# Tuning a nanobody against PemK

PemK is a growth inhibitor from Pseudomonadota, the toxin of a bacterial toxin-antitoxin pair.

Target sequence: MTVRGDLVTVSLQGDYGKPRPALIIQSNLLAELESVIVCPITSELRNALFRITIEPDLSNGLQALSQVMADKIATIPRAKIGKTFGRIDDERMRAVERALVLVTGIA

Starting nanobody: QVQLQESGGGLVQAGGSLRLSCAVSGIIVSTYNMYWYRQAPGKQRELVAIISKDGETKYADSAKGRFTISRDNTKNTVYLQMDNLKPEDTAVYYCNAYVKLKQYWGQGTQVTVSS

Modelled complex:
């Protein structure tokens, strides 16, 4: 079962791509859907408003300095979700949420 | 120009203690979170301890109650006091910081705990 704020492995390019870390951003009210809304996570770091930097921590399970790509929202089949390996802290999640408001244009 | 240099590793018998040091140049340690990691042969590098810029400390379960991370701001140095050492603590220990989207690591210091 996936929970908003979980860090998971996903297959974003079908079976040919390597698994990538991603952040679950889907509302927990939608947990029964067969699809899951995520933001990918990358270690290819860039300065951008839509990139939320996360340092490795004991609770998040990241192995390197990473960024949530708030501009790369994806909907994936639940079957493509691999392991849950950690959780984002609340401060970082709020930063992601602010970036999502910006990138989606919600007024 | 950020440089981290670990020292203080060595061979110690189980139950013994070691104090690792990480001398830092190029940044002021009290303005960044500072990390200790370790990597045992054949295993992935794992996070052991954190000291935040605020001075708060956090420990992996394997280190709680035995290891203490600290810093000396006048020497710009981070320490890891390791007590009651066990053979499973045998690893190369690395200090680490994240600065301006870059990761900085020291060369590592070997800790070997014999039974």
């Amino acid at each position: 079962m996936t929970v908003r704020g979980d860090l998971v492995t996903v297959s974003l390019q079908g079976d040919y791509g390597k698994p990538r870390p991603a952040l679950i951003i889907q509302s927990n009210l939608l947990a029964e859907l067969e699809s899951v809304i995520v933001c990918p996570i990358t270690s290819e770091l860039r300065n951008a408003l839509f990139r939320i930097t996360i340092e490795p921590d004991l609770s998040n399970g990241l192995q390197a300095l990473s960024q949530v790509m708030a501009d790369k929202i994806a909907t994936i089949p639940r079957a493509k979700i691999g392991k849950t390996f950690g959780r984002i802290d609340d401060e970082r999640m709020r930063a992601v949420e602010r970036a999502l408001v910006l990138v989606t244009g919600i007024a | 120009q950020v440089q981290l240099q670990e020292s203080g590793g060595g061979l110690v018998q189980a139950g013994g203690s070691l104090r690792l040091s990480c001398a830092v140049s190029g940044i002021i340690v009290s303005t960044y979170n500072m990390y200790w990691y370790r990597q045992a042969p054949g295993k992935q590098r794992e996070l052991v301890a954190i000291i935040s810029k605020d001075g708060e400390t956090k420990y992996a379960d394997s280190a709680k109650g035995r290891f203490t991370i600290s810093r000396d701001n006048t020497k710009n140095t981070v320490y890891l006091q390791m007590d009651n050492l066990k053979p499973e603590d045998t690893a190369v220990y690395y200090c680490n910081a994240y600065v301006k989207l870059k990761q900085y690591w020291g060369q590592g210091t070997q800790v070997t705990v014999s039974s």

The site is mostly loop: target L45 to N47, E55 to L58 and Q63 to L65, with T53 and Q67 on strands. It mixes charged, polar and hydrophobic side chains. Residues are numbered sequentially along each chain, not by an antibody scheme.

Every structure and outcome here comes from a computer model of the interface, not from measurement. Each candidate mutates the running best, initially the starting nanobody, and is compared with it. Mutations always refer to the binder.

## 1. K58R/Y98R/L101S

Binder K58 forms a salt bridge with target D57. In CDR3, Y98 rests against target E55, P56 and L65, and L101 against target N47 and T53.

The candidate scores far below the start, with no reliable binding pose. Arginine preserves the charge at 58, so losing the ring and the leucine may matter more, though the mutations cannot be separated.

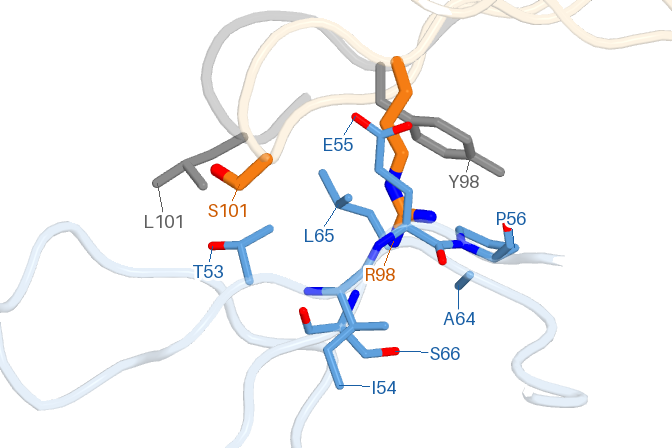
Y98R and L101S overlaid on the earlier pose near target T53, E55, P56 and L65, with old side chains gray, new ones orange and target residues blue. Here and below, any dashes link polar atoms that lie close in one sampled model; some don't hold up in repeat predictions, and the text doesn't count them.

## 2. Y35K/Q103L

Binder Y35, in CDR1, hydrogen bonds to target E55, while Q103 in CDR3 has no consistent partner.

The predicted effect is strongly negative, and the model cannot place the binder with confidence. Lysine could in principle pair with glutamate, but a flexible chain may be a poor substitute for a flat ring.

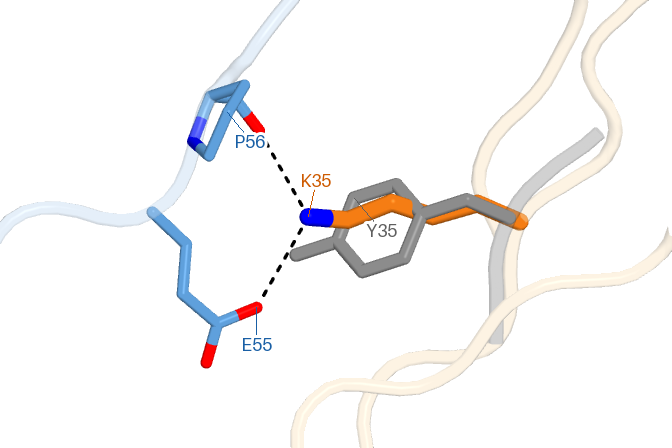
Y35K beside target E55 and P56.

## 3. Y35T/L101N

Small polar residues replace binder Y35, which bonds to target E55, and L101, which lies against target N47 and T53.

The modelled interaction gets much weaker, and no dependable pose emerges. Threonine keeps a hydroxyl but probably lacks the reach, while asparagine gives up leucine's hydrophobic surface.

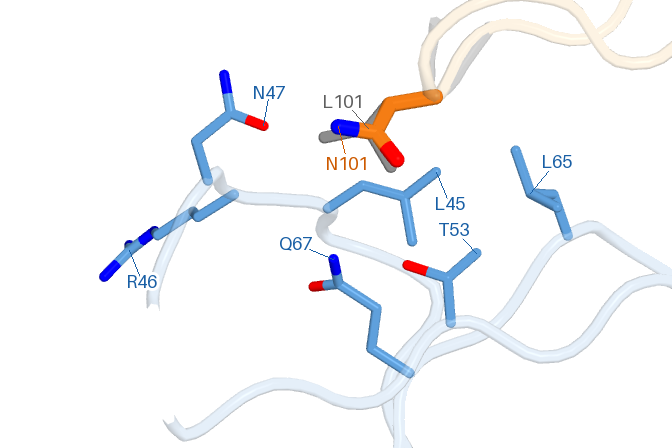
L101N overlaid on the earlier pose near target R46, N47 and T53.

## 4. Y35I/I50M/Y59L

Alongside Y35, the partner of target E55, two CDR2 residues change: binder I50 sits against target D57 and L58, and Y59 only grazes L58.

This set is predicted to impair binding severely, leaving the pose uncertain. All the replacements are hydrophobic, which suggests that greasiness without the right shape is insufficient.

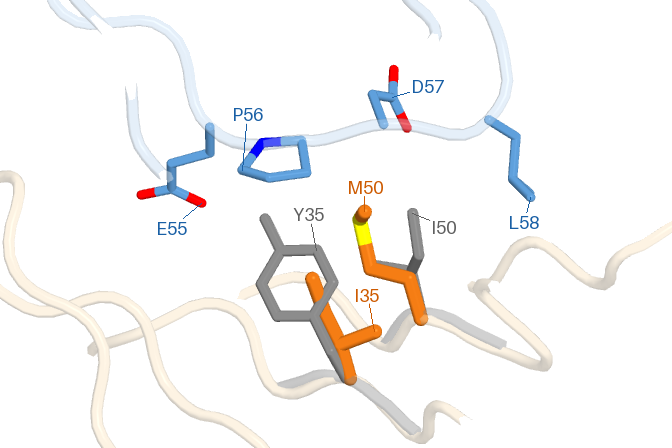
I50M and Y35I overlaid on the earlier pose near target E55 to L58.

## 5. Y35G/Y59L

Glycine removes the binder side chain that bonds to target E55, and leucine replaces the tyrosine skimming target L58.

The result falls far below the running best, without a credible pose. Since Y59 makes so little contact, the gap at 35 is the likelier cause.

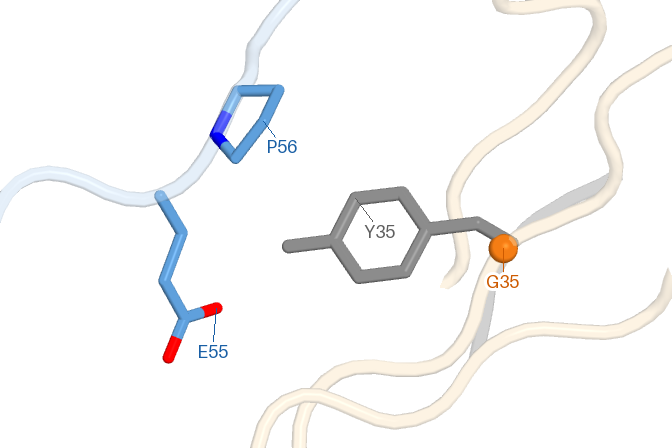
Y35G beside target E55 and P56.

## 6. Y35A/I50L/L101F

These mutations alter the binder's contacts with target E55 (Y35), D57 and L58 (I50), and N47 and T53 (L101).

The predicted effect is sharply negative, and the binder finds no settled position. Every candidate lacking a ring at 35 has fared this way so far, so the other two mutations are hard to judge.

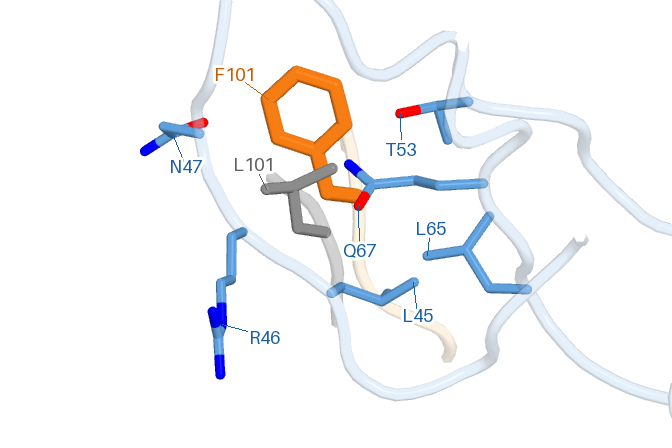
L101F overlaid on the earlier pose near target R46, N47 and T53.

## 7. N33F/L101D

Binder N33, in CDR1, also hydrogen bonds to target E55. It becomes phenylalanine, while L101, against target N47 and T53, becomes aspartate.

Modelled binding weakens greatly, with no trustworthy pose. Phenylalanine cannot donate that hydrogen bond, and aspartate adds negative charge facing an already acidic stretch. Either could be responsible.

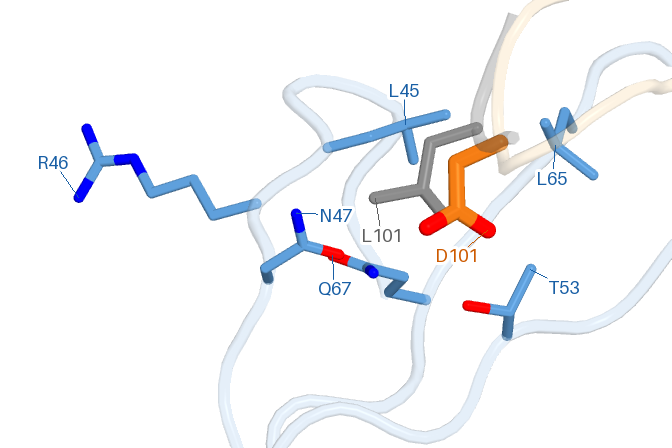
L101D overlaid on the earlier pose near target R46, N47 and T53.

## 8. N33S/Y59H

Serine shortens binder N33, a partner of target E55, and histidine replaces Y59 at the fringe of target L58.

The candidate scores below the running best. S33 still bonds to E55 and H59 still brushes L58. Binder Y35 gains contact with target P56, but I50 loses L58 and Y98 no longer lies against E55. Looser packing may explain the drop.

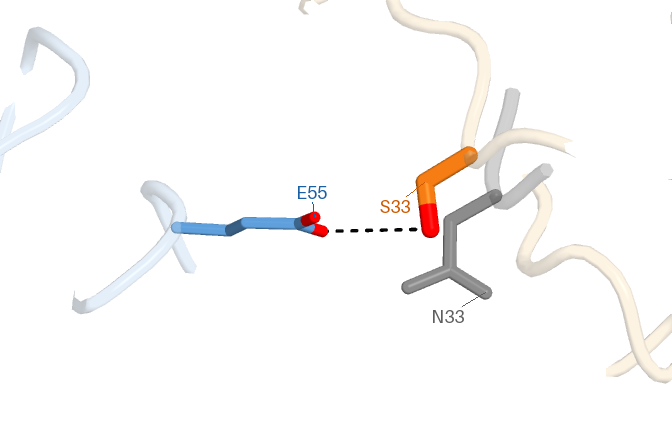
N33S beside target E55.

## 9. S52K/Y98H

Binder S52, in CDR2, has no lasting target contact, whereas Y98 covers target E55, P56 and L65.

The pair is predicted to improve binding and becomes the running best. K52 adds a salt bridge to target D57, and the smaller H98 keeps P56 and L65. Binder Y35 now packs against P56, while framework Y37 and the backbone of binder L47 hydrogen bond to target Q63. Added charge, closer seating or both could account for the gain.

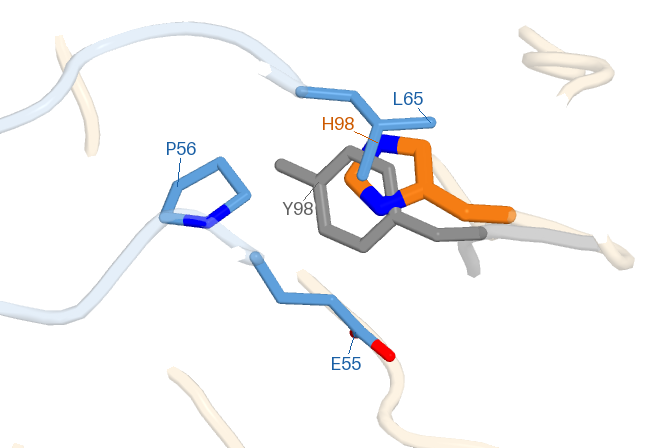
Y98H beside target E55, P56 and L65.

## 10. Y59N/L101Y

Binder Y59 remains at the edge of target L58, and L101 now nestles among target L45, R46, N47 and T53.

The modelled interaction gets weaker. N59 stays peripheral, Y101 retains only N47, and binder I50 loses L58. The larger ring seems to fit this hollow less well than leucine.

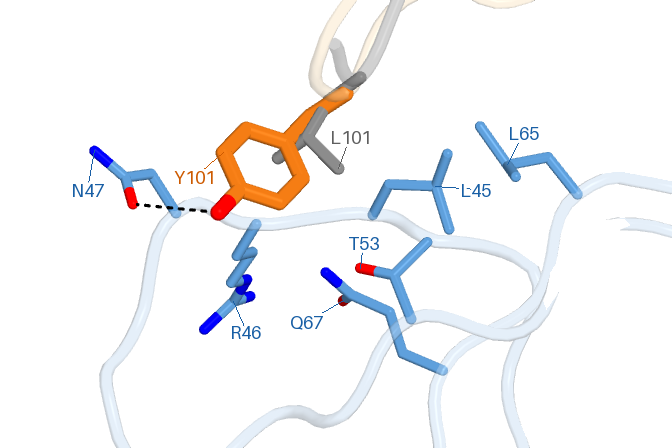
Y101 from the L101Y mutation near target L45, R46, N47 and T53.

## 11. K52Y/H98A/K100W

Binder K52 pairs with target D57, H98 touches target P56 and L65, and K100 in CDR3 just reaches L65.

Predicted binding is essentially unchanged, so the running best stays. Y52 hydrogen bonds to D57, A98 contacts E55 and L65, and W100 finds no regular partner. Binder Y35 loses P56 and Y37 loses Q63, yet these losses carry no evident net cost. Positions 52 and 98 apparently have some latitude.

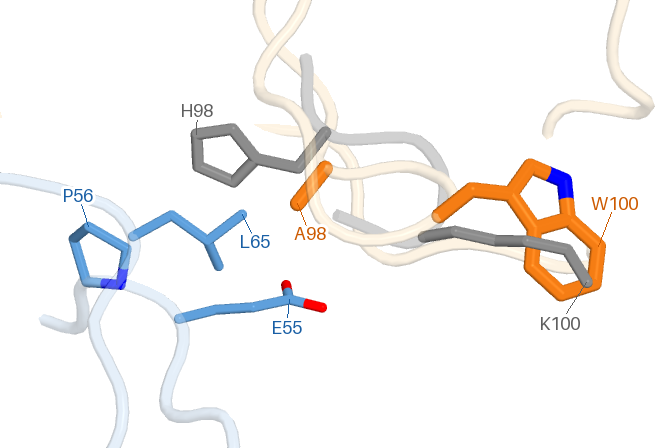
H98A and K100W near target E55, P56 and L65.

## 12. N33T/Y35G/L101F

Binder N33 and Y35 both bond to target E55, with Y35 also packing against P56 and bonding to its backbone. L101 fills the hollow by target N47.

This candidate scores far below the running best and has no convincing pose. Emptying position 35 again looks costly, although the other mutations may contribute.

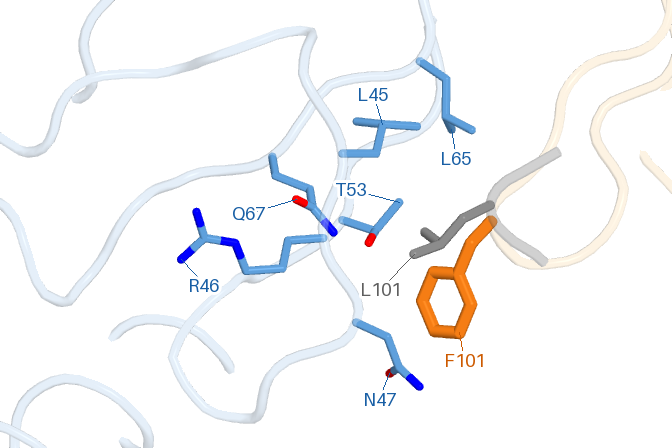
L101F overlaid on the earlier pose near target L45, R46, N47 and T53.

## 13. Y35F/I50T

Binder Y35 loses the hydroxyl that bonds to target E55 and the P56 backbone. I50, against target D57 and L58, becomes smaller and polar.

The predicted effect is negative, though a pose survives. F35 packs against E55, and binder H98 picks up a hydrogen bond to it. T50 hardly reaches L58, and K52's salt bridge disappears, suggesting that isoleucine helps support the contacts around D57.

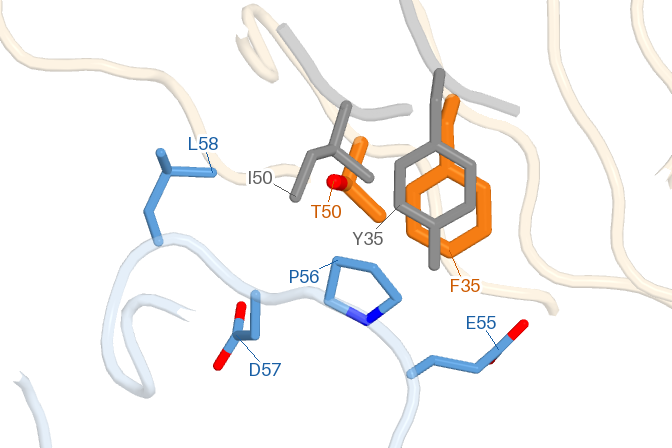
Y35F and I50T near target E55 to L58.

## 14. I28T/K52T/H98Y

Binder I28, in CDR1, makes no steady contact. K52 pairs with target D57, and H98, on target P56 and L65, reverts to tyrosine.

The candidate scores about level with the running best and is not kept. Neither threonine engages the target, Y98 covers E55, P56 and L65, and binder Y35 and Y37 lose P56 and Q63 respectively. The contacts do not explain the tie, but K52's salt bridge appears dispensable here.

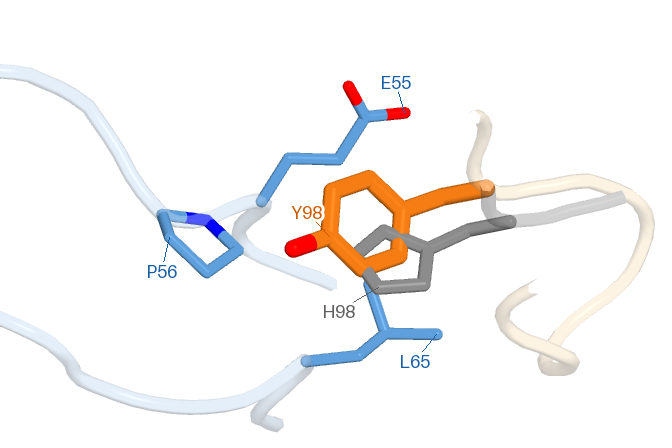
H98Y beside target E55, P56 and L65.

## 15. Y35F/H98Y/L101Y

Binder Y35 engages target E55 and P56, H98 touches P56 and L65, and L101 contacts L45, R46, N47 and T53.

The combination is predicted to impair binding. F35 and Y98 both pack against E55, while Y101 touches L45 and bonds to N47 but loses R46 and T53. The hydrogen bonds to target Q63 vanish, as does binder Q103's contact with L65. Two bulkier CDR3 residues may hold the binder out of position.

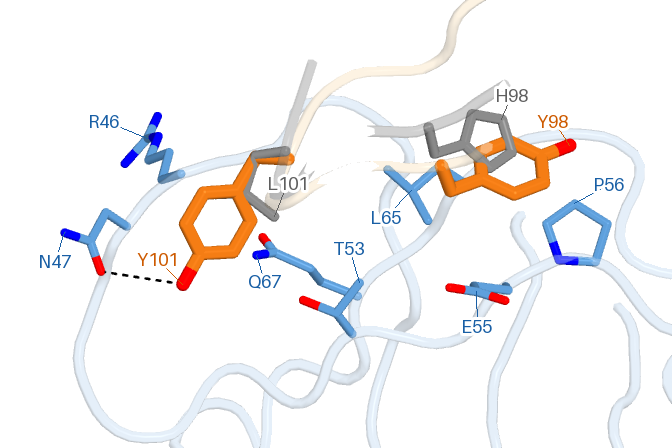
L101Y and H98Y near target N47, E55, P56 and L65.

## 16. I50W/K52Y/Q103V

Binder I50 lies against target D57 and L58, K52 pairs with D57, and Q103 rests on target L65.

The modelled interaction becomes far weaker, and the pose is unresolved. Y52 was tolerated in candidate 11, so suspicion falls on crowding by tryptophan or the loss of Q103.

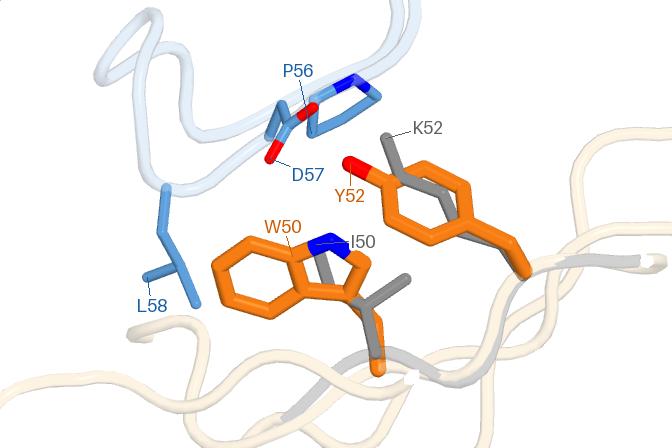
I50W and K52Y overlaid on the earlier pose near target P56, D57 and L58.

## 17. K52T/H98R/L101R

Threonine replaces binder K52, a partner of target D57. Arginines replace H98, on target P56 and L65, and L101, beside target R46 and N47.

The predicted effect is heavily negative, with no reliable placement. T52 was tolerated in candidate 14, which points to the arginines. Long, charged chains probably suit these packing sites poorly, especially near the positive R46.

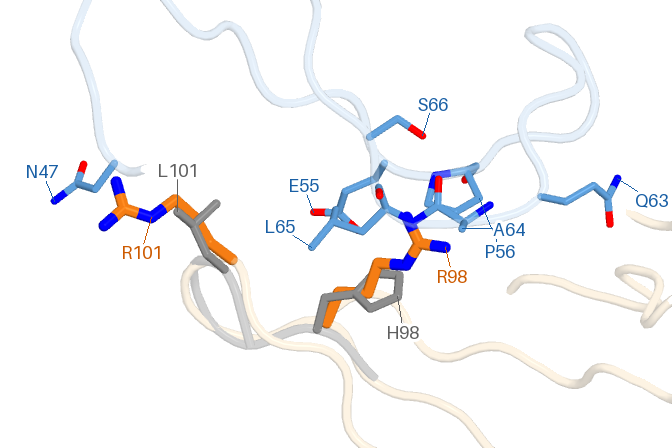
L101R and H98R overlaid on the earlier pose near target N47, E55, P56 and L65.

## 18. T31S/Y35F/Y59V

Binder T31, in CDR1, has no regular target partner. Y35 bonds to target E55 and the P56 backbone, and Y59 grazes target L58.

The candidate scores above the running best and replaces it. F35 packs against E55, and binder H98 both packs against and hydrogen bonds to that glutamate. S31 and V59 remain marginal, and I50 loses L58.

Histidine plausibly takes over the missing hydroxyl's job. Unlike candidates 13 and 15, this one pairs F35 with I50, H98 and L101 all intact, though no single mutation can take the credit.

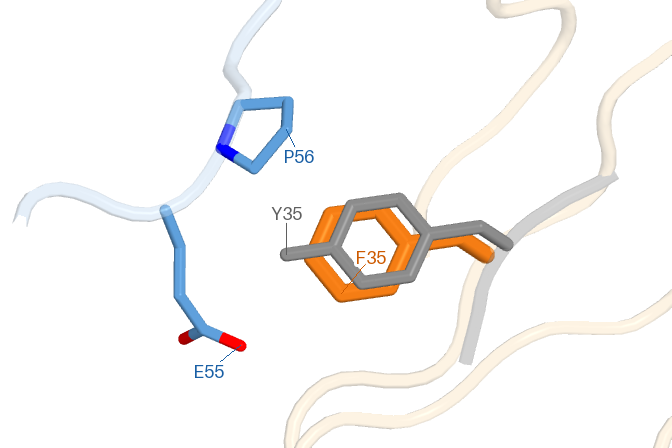
Y35F beside target E55 and P56.

## 19. K58I/V59L/L101T

Binder K58 forms a salt bridge with target D57, V59 skims target L58, and L101 sits against target R46 and N47.

These mutations are predicted to impair binding greatly. I58 trades the salt bridge for contact with target L58, L59 stays peripheral, and T101 only brushes its neighbours. Binder N33 and F35 gain some packing, but framework L47 loses target D57, L58 and Q63. The binder seems to loosen at both ends of the site.

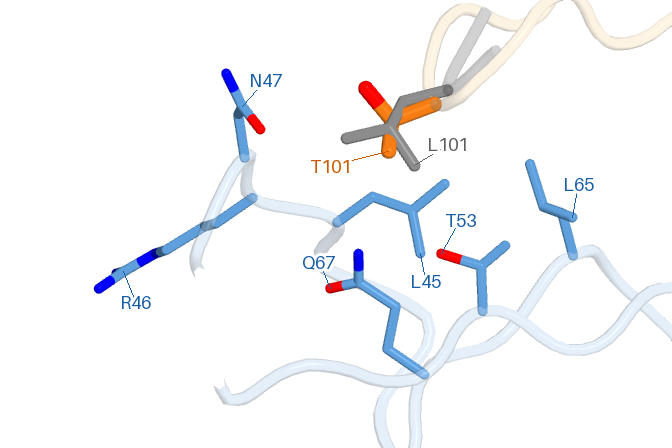
L101T near target R46, N47 and T53.

## What PemK wants from a binder

Candidate 18 is the best overall, carrying T31S/Y35F/S52K/Y59V/Y98H. It scores far above the start, with a moderately confident predicted interface.

Final sequence: QVQLQESGGGLVQAGGSLRLSCAVSGIIVSSYNMFWYRQAPGKQRELVAIIKKDGETKVADSAKGRFTISRDNTKNTVYLQMDNLKPEDTAVYYCNAHVKLKQYWGQGTQVTVSS

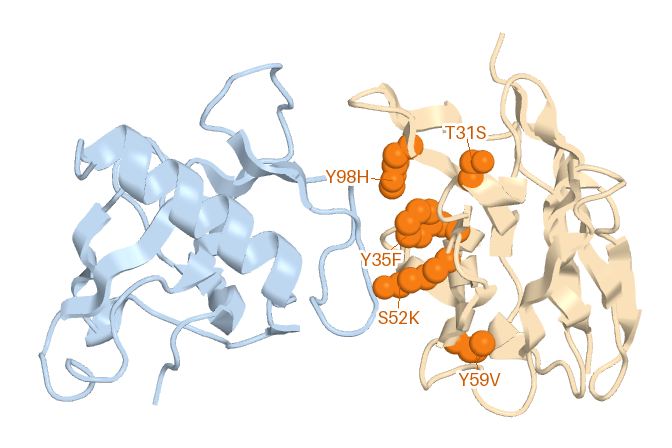
The final complex, with the target pale blue, the binder pale orange and side chains that differ from the start as orange spheres.

The predictions favor surrounding target E55 with hydrogen bond donors and a ring: binder N33 and H98 supply the bonds, and an aromatic residue at 35 supplies the packing. Position 98 also covers target P56 and L65, where tyrosine and alanine can be tolerated.

Target D57 is best met by lysines at binder 58 and 52, the latter more replaceable, with isoleucine at 50 alongside. Binder framework residues Y37 and L47, never mutated here, bond to target Q63, and L47 also packs against P56 to L58. In CDR3, the predictions favor leucine at 101 against target R46 and N47, with Q103 on L65.

They disfavor non-aromatic residues at 35, arginine at 98, and replacing N33, I50, K58 or L101. Because every mutation came with others, these preferences remain inferences from combinations.